# Side-chain replacements in a minibinder against a hemerythrin-like protein

The target was a hemerythrin-like domain-containing protein from Agaricineae.

Target sequence: MDTDQAEIEMKQWNRLADRMDMFHNMFKDDFNQLYDLADGSFDKLGLGLSGYLQLAQSLINHLTLHHNLEERYIFPSLGEYLPQFSKSVNGAHLQSHHDIHEGLESLGSLVKKWSKDPSHYSPNEMRQCLDGFREVLFHHLDEEVRDLQGENLMKYMTLQDVNRITV

Starting binder sequence: DEEKKIEEELEKLKKELKELKKELKKIKNKKDFRKVKKDIDKAEAFFIKLVKEVEDVDDEEIKRELIKLWELFMELRFELRKKKKKI

Here is the predicted structure of the unmutated complex.
């Protein structure tokens, strides 16, 4: 097997991890943006509070949809091969999704409150809410990528199995 | 019959996202950027509605198309971020 063919196969083995890492880094960036701008500096970007709250709602929607599709379609497909996604194990990923969902619900409540009454906006309340689920979110996002590394997939799957999975 | 209508809506959305990908490559300024982003946001809102409509549908082809469409949305948002840095 020449070097070019080996590189092609390694990319195929890592496709799921690399794809998921790309998506997860966007979620992390959006979260960090919300955290950094919470002190009112969203005005410097021309967003105003309304634009800032729209960014928060967008993150809520994207993460909720991402996790919903993972739970319904992606995790069951992976669970046929990988013990980390098995239904017979009360998977750490599903517990993390539950904890993150609670954080997103709290954030959504704040977005609704401040959309109705902007004068109540509180940088401290926003950062406290985000701090409430930051660590579980970032750890979970990294753990999923780790579980999808080609080195782990090779233990349980063929490359043809990997190629049939969409993430 | 309901599943066929859903499949037609999914195909229409897939074509729209492929067209938005072409428009994304043509972005030259902040006005173009806002237009494409707004259209992606609208397409995503429609996609979210479709995901809710098929919640009880047990059709493997529909499931695979939903995941493929979500992947395409995430790719579009990734490419949009790259364009923002260049303009």
């Amino acid at each position: 097997m020449d070097t070019d063919q080996a590189e092609i196969e390694m990319k195929q083995w890592n496709r799921l991890a690399d794809r998921m890492d790309m998506f997860h880094n966007m979620f992390k960036d959006d979260f960090n943006q919300l955290y950094d701008l919470a002190d009112g500096s969203f005005d410097k970007l021309g967003l105003g509070l309304s634009g800032y709250l729209q960014l928060a709602q967008s993150l809520i929607n994207h993460l909720t949809l991402h996790h919903n599709l993972e739970e319904r379609y992606i995790f069951p497909s992976l669970g046929e091969y990988l013990p980390q996604f098995s239904k017979s194990v009360n998977g750490a990923h599903l517990q993390s999704h539950h904890d993150i969902h609670e954080g997103l619900e709290s954030l959504g409540s704040l977005v609704k409150k401040w959309s109705k009454d902007p004068s109540h906006y509180s940088p401290n309340e926003m950062r406290q809410c985000l701090d409430g689920f930051r660590e579980v979110l970032f750890h979970h996002l990294d753990e999923e990528v780790r579980d999808l590394q080609g080195e782990n997939l090779m233990k349980y799957m063929t490359l043809q199995d990997v190629n049939r999975i969409t993430v | 019959d309901e599943e066929k209508k859903i499949e037609e809506e999914l195909e229409k959305l897939k074509k729209e996202l492929k067209e938005l990908k072409k428009e994304l490559k043509k972005i030259k300024n902040k006005k173009d950027f806002r237009k494409v982003k707004k259209d992606i946001d609208k397409a995503e809102a429609f996609f979210i509605k479709l995901v809710k409509e098929v919640e009880d549908v047990d059709d493997e082809e529909i499931k695979r198309e939903l995941i493929k469409l979500w992947e395409l949305f995430m790719e579009l948002r990734f490419e949009l971020r790259k364009k923002k840095k260049k303009i």

All structures and binding effects described here were computed, not measured.

## 1. Glu44Ala/Phe47Leu/Glu71Met

For Glu44Ala/Phe47Leu/Glu71Met, predicted binding deteriorated relative to the template (the best design so far, here the starting binder). Ala44 gave up a hydrogen bond to target His62, while Leu47 still lay against target Leu65. Met71 touched target Phe23 and Val167 but could not form glutamate's salt bridge with Arg19. The lost polar interactions plausibly outweighed the new hydrophobic contact.

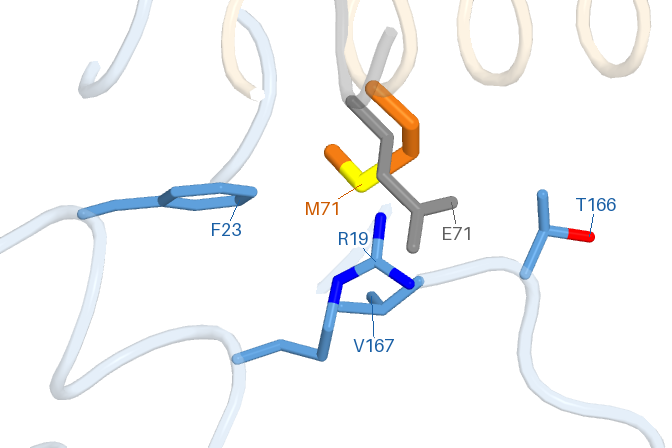
Glu71Met near target Arg19, Phe23 and Val167, with the old side chain gray, the new one orange and target residues blue. Each close-up shows one of several predicted models, with close polar atoms joined by dashes; the discussion ignores those that don't recur across predictions.

## 2. Glu55Ile/Ile67Leu/Lys68Thr

The call for Glu55Ile/Ile67Leu/Lys68Thr was that predicted binding stayed about flat. Ile55 extended its contacts from target Arg72 to Asn68 and Tyr73, whereas Leu67 lost target Leu69 and Val167. Thr68 dropped a marginal contact with target Thr166. Gains and losses may have cancelled, and the template was kept.

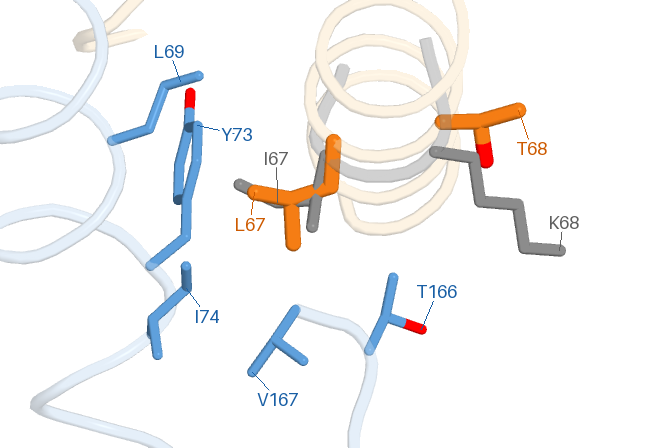
Ile67Leu and Lys68Thr near target Tyr73, Ile74 and Thr166.

## 3. Lys63His/Ile67Val

Given Lys63His/Ile67Val, the model expected improved binding, and this mutant became the template. His63 rested on target Tyr73, as lysine had. The smaller Val67 kept target Tyr73, Ile74 and Thr166 but lost Leu69 and Val167, while binder Lys68 settled against Thr166. A histidine ring may suit the neighboring tyrosine, but the contacts did not clearly explain the gain or separate the two replacements.

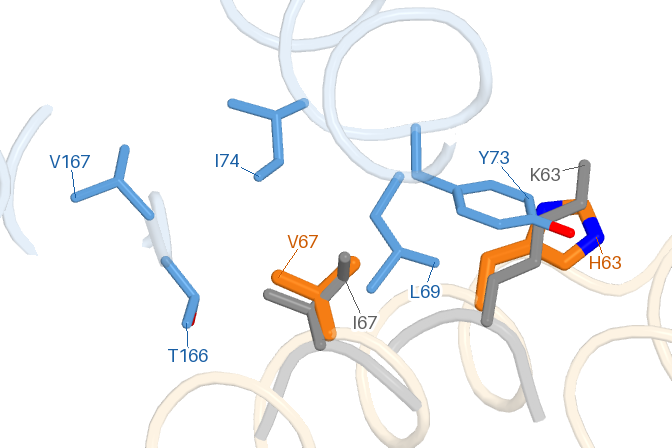
Ile67Val and Lys63His beside target Tyr73, Ile74 and Thr166.

## 4. Glu71Lys/Phe78Met

The predicted effect of Glu71Lys/Phe78Met on binding was unfavorable. Met78 preserved the contacts with target Met22 and Met26. Lys71, however, put a positive charge beside target Arg19 where a salt bridge had been, and binder Glu75 lost its own bridge to that arginine. Charge reversal was the likelier cause.

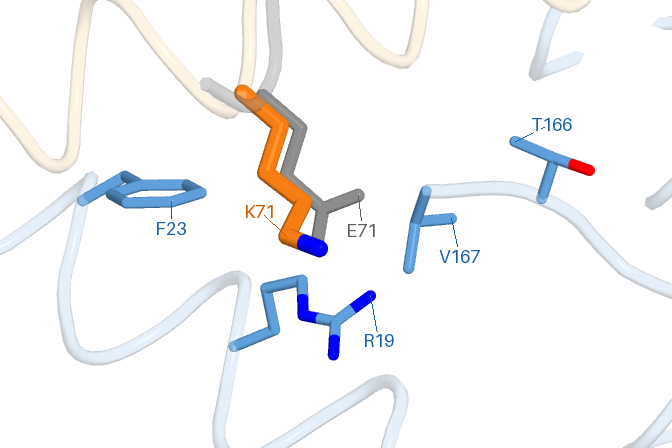
Glu71Lys near target Arg19 and Phe23.

## 5. Glu44Thr/Trp70Lys

With Glu44Thr/Trp70Lys, binding probably weakened, according to the prediction. Thr44 touched target His62 without the former hydrogen bond. Trp70 had covered target Leu65, His66 and Leu69; lysine left Leu65, reached Ile74 and hydrogen-bonded to the Val167 backbone. A thin, charged chain was presumably a poor substitute for a broad ring on this largely hydrophobic patch.

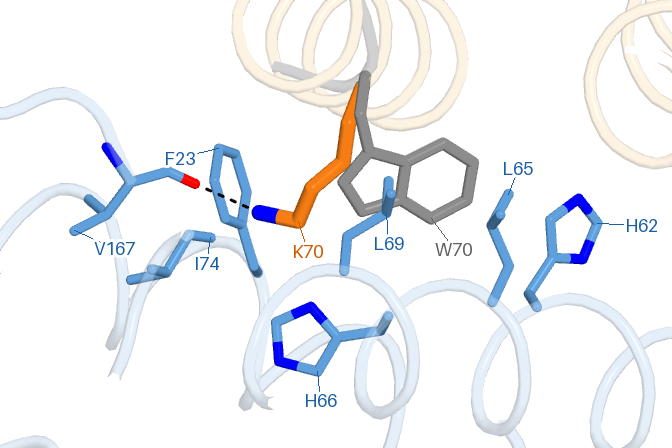
Trp70Lys among target Leu65, His66, Leu69, Ile74 and Val167.

## 6. Glu44His/Arg81Asp

For Glu44His/Arg81Asp, computed binding was sharply down. His44 only grazed target His62 and Leu65, losing the hydrogen bond. Arg81 had lain along target Met26 and paired with Asp30, whereas the short, negative Asp81 hardly reached Met26 and was ill suited to an acidic neighborhood. Binder Arg77 took over the Asp30 bridge, apparently without making up the loss.

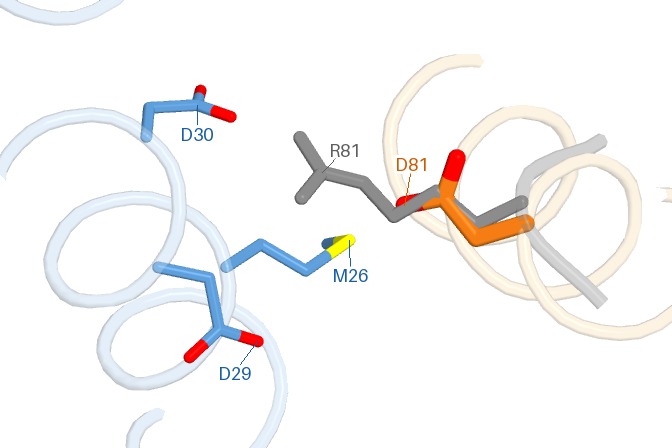
Arg81Asp near target Met26, Asp29 and Asp30.

## 7. Arg77Ser/Phe78Trp/Arg81Leu

Given Arg77Ser/Phe78Trp/Arg81Leu, the model expected greatly diminished binding. Ser77 touched target Met26 instead of His62, and the larger Trp78 kept target Met22 but lost Met26. Leu81 still contacted Met26 but had no charge to offer target Asp30. Removing both arginines left neither to pair with that aspartate, which may have contributed.

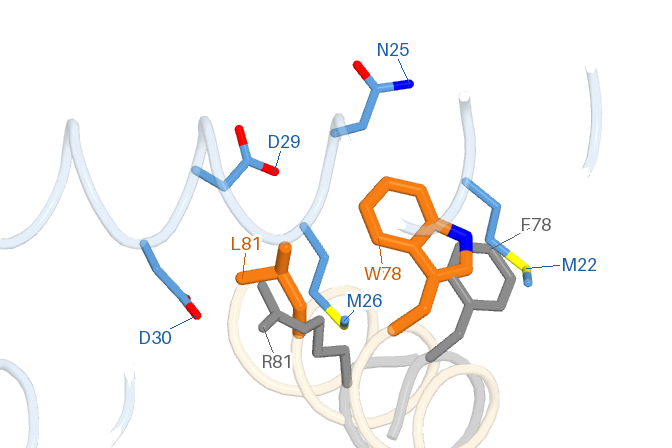
Phe78Trp and Arg81Leu near target Met22, Met26 and Asp30.

## 8. Ile48Val/Met74Pro

Ile48Val/Met74Pro had a strongly unfavorable effect on predicted binding. Binder position 48 remained at the fringe of target Leu65. Met74 had reached target Phe23, Met26 and Phe27, but proline touched only Met22 and Phe23. Proline also lacks the backbone NH that a helix needs, so it probably both disturbed the binder's third helix and left hydrophobic surface uncovered.

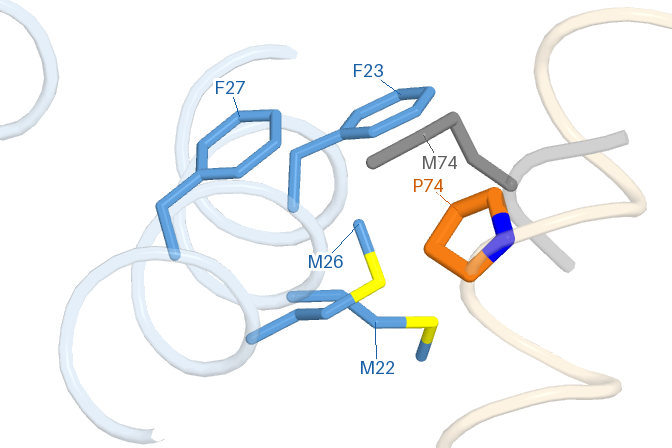
Met74Pro against target Met22, Phe23, Met26 and Phe27.

## 9. Glu44Pro/Leu66Met

For Glu44Pro/Leu66Met, predicted binding deteriorated markedly. Met66 kept target Tyr73 and added Leu69, which binder Phe47 no longer touched. Pro44 contacted target His62 without hydrogen bonding to it. A proline within the binder's second helix was the more plausible culprit, though it was not tested alone.

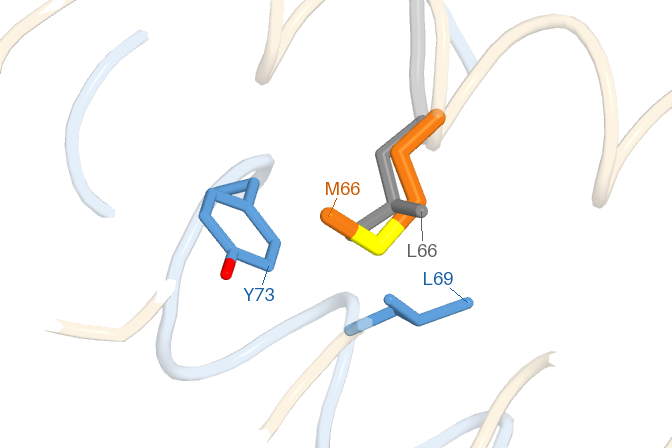
Leu66Met beside target Leu69 and Tyr73.

## 10. Phe47Trp/Arg64Gly

The computed call for Phe47Trp/Arg64Gly was a steep drop in binding. Trp47 met the same target residues as phenylalanine, Leu65 and Leu69, and Gly64 lost only a glancing contact with target Arg164. Elsewhere, the binder lost packing against target Arg72, Tyr73 and Ile74. The bulkier ring may have displaced its neighbors, or the flexible glycine may have loosened the third helix.

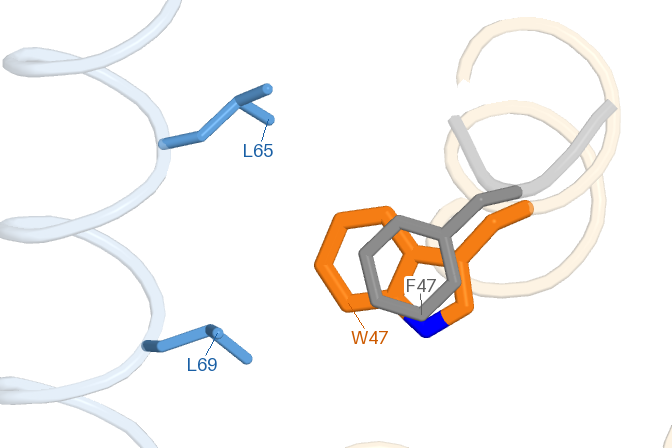
Phe47Trp against target Leu65 and Leu69.

## 11. Glu71Asp/Met74Phe

Given Glu71Asp/Met74Phe, the model expected diminished binding. Asp71 retained the salt bridge with target Arg19 but lost glutamate's packing against Arg19 and Phe23. Phe74 gained target Arg19 and Met22 while losing Phe27. Both replacements preserved the general chemistry, which suggested that reach and shape mattered here too.

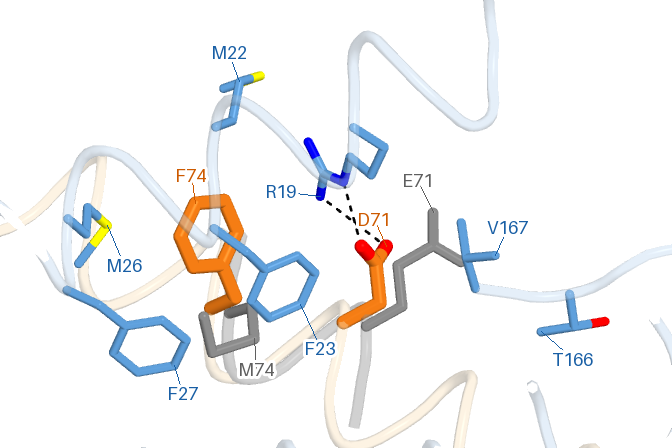
Met74Phe and Glu71Asp near target Arg19, Met22, Phe23 and Phe27.

## 12. Val67Ile/Met74Asp

The predicted effect of Val67Ile/Met74Asp was strongly unfavorable. Restoring isoleucine at binder position 67 lost the contact with target Ile74. Asp74 kept only target Phe23 out of methionine's partners, and binder Glu71 lost its bridge to target Arg19. Placing a carboxylate on a hydrophobic patch, where shedding water is costly, probably did most of the harm.

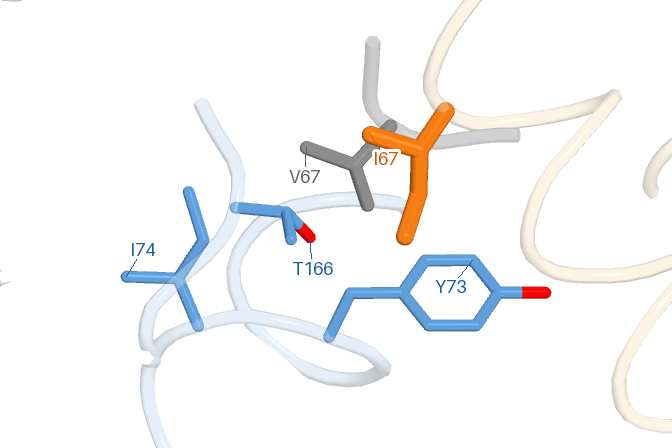
Val67Ile near target Tyr73, Ile74 and Thr166.

## 13. Glu44Phe/Trp70Tyr/Phe78His

With Glu44Phe/Trp70Tyr/Phe78His, predicted binding persisted roughly unchanged, and the template stayed. Phe44 traded the hydrogen bond to target His62 for packing on His62 and Leu65. Tyr70 kept tryptophan's contacts and added a hydrogen bond to target His66, while His78 still met target Met22 and Met26. The His62 hydrogen bond thus appeared dispensable, at least in this combination.

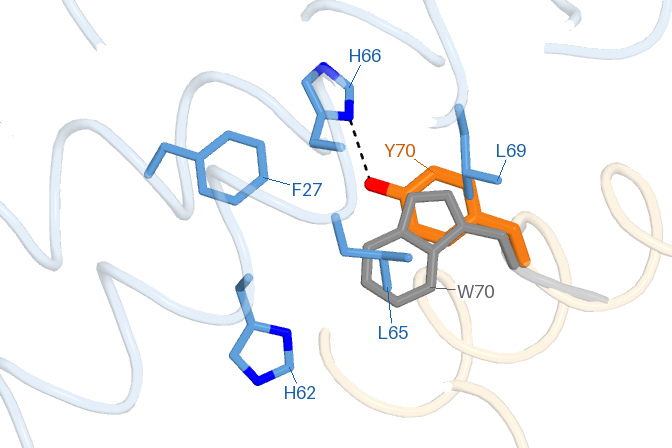
Trp70Tyr among target Leu65, His66 and Leu69.

## 14. Glu44Lys/Glu55Pro/Leu66Tyr

For Glu44Lys/Glu55Pro/Leu66Tyr, predicted binding was far down. In the template, Glu44 had hydrogen-bonded to target His62, Glu55 had paired with target Arg72, and Leu66 had rested on target Tyr73. The mutant could not be placed reliably on the target, so its contacts were unknown. Charge reversal, a helical proline and crowding by tyrosine were all possible causes.

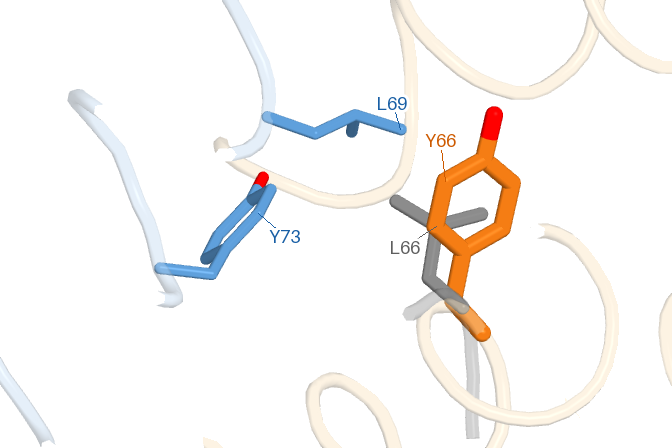
Leu66Tyr near target Leu69 and Tyr73, with the mutant superimposed on the template's pose.

## 15. Ile48Val/Trp70Tyr/Glu75Ile

Given Ile48Val/Trp70Tyr/Glu75Ile, the model expected improved binding, and this mutant became the template. Val48 remained peripheral to target Leu65. Tyr70 again covered target Leu65, His66 and Leu69 and hydrogen-bonded to His66. Ile75 gave up a salt bridge but still lay against target Arg19, which remained paired with binder Glu71. One acidic partner for that arginine seemed sufficient, although no single replacement could be credited with the gain.

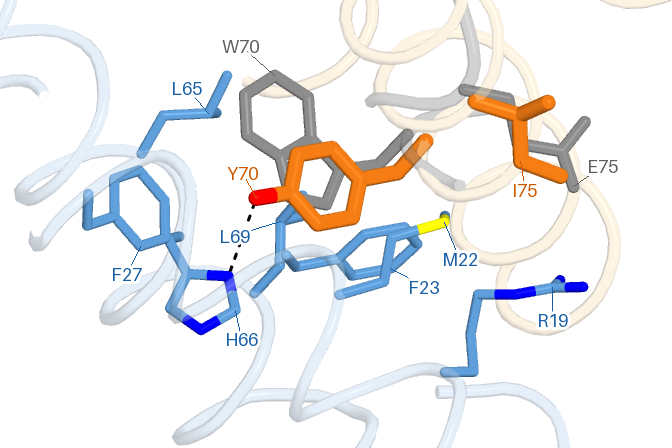
Trp70Tyr and Glu75Ile near target Arg19, Leu65, His66 and Leu69.

## What the predictions favored

The best design carried Ile48Val/Lys63His/Ile67Val/Trp70Tyr/Glu75Ile and was predicted to bind far better than the starting binder, with a confidently modelled interface.

Final binder sequence: DEEKKIEEELEKLKKELKELKKELKKIKNKKDFRKVKKDIDKAEAFFVKLVKEVEDVDDEEIHRELVKLYELFMILRFELRKKKKKI

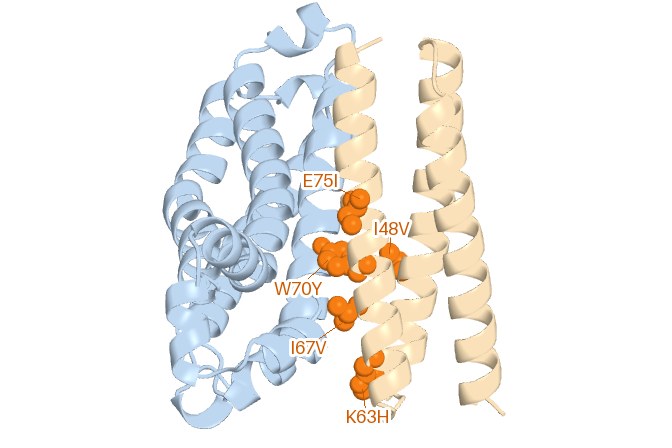
The final complex, with the target pale blue, the binder pale orange and side chains that differ from the start as orange spheres.

Because replacements were always combined, preferences at single positions were inferred. The predictions favored a well-fitted hydrophobic center: binder Phe47, Val51 and Tyr70 over target Leu65 and Leu69, with the tyrosine also hydrogen-bonding to His66. Beside it, a flexible, nonpolar Met74 suited target Phe23 and Phe27, and a ring such as Phe78 covered target Met22 and Met26. Binder His63, Leu66 and the compact Val67 gathered around target Tyr73.

Around this center, the target favored complementary charges on long side chains: binder Glu71 for Arg19, Arg81 for Asp30 and Glu55 for Arg72. Isoleucine was tolerated at binder positions 55 and 75, and either glutamate or phenylalanine could face target His62 from position 44. The features to avoid were proline or glycine within the binder's helices, charged residues at 70 or 74, larger rings at 47 or 78, and like charges facing target Arg19 or Asp30.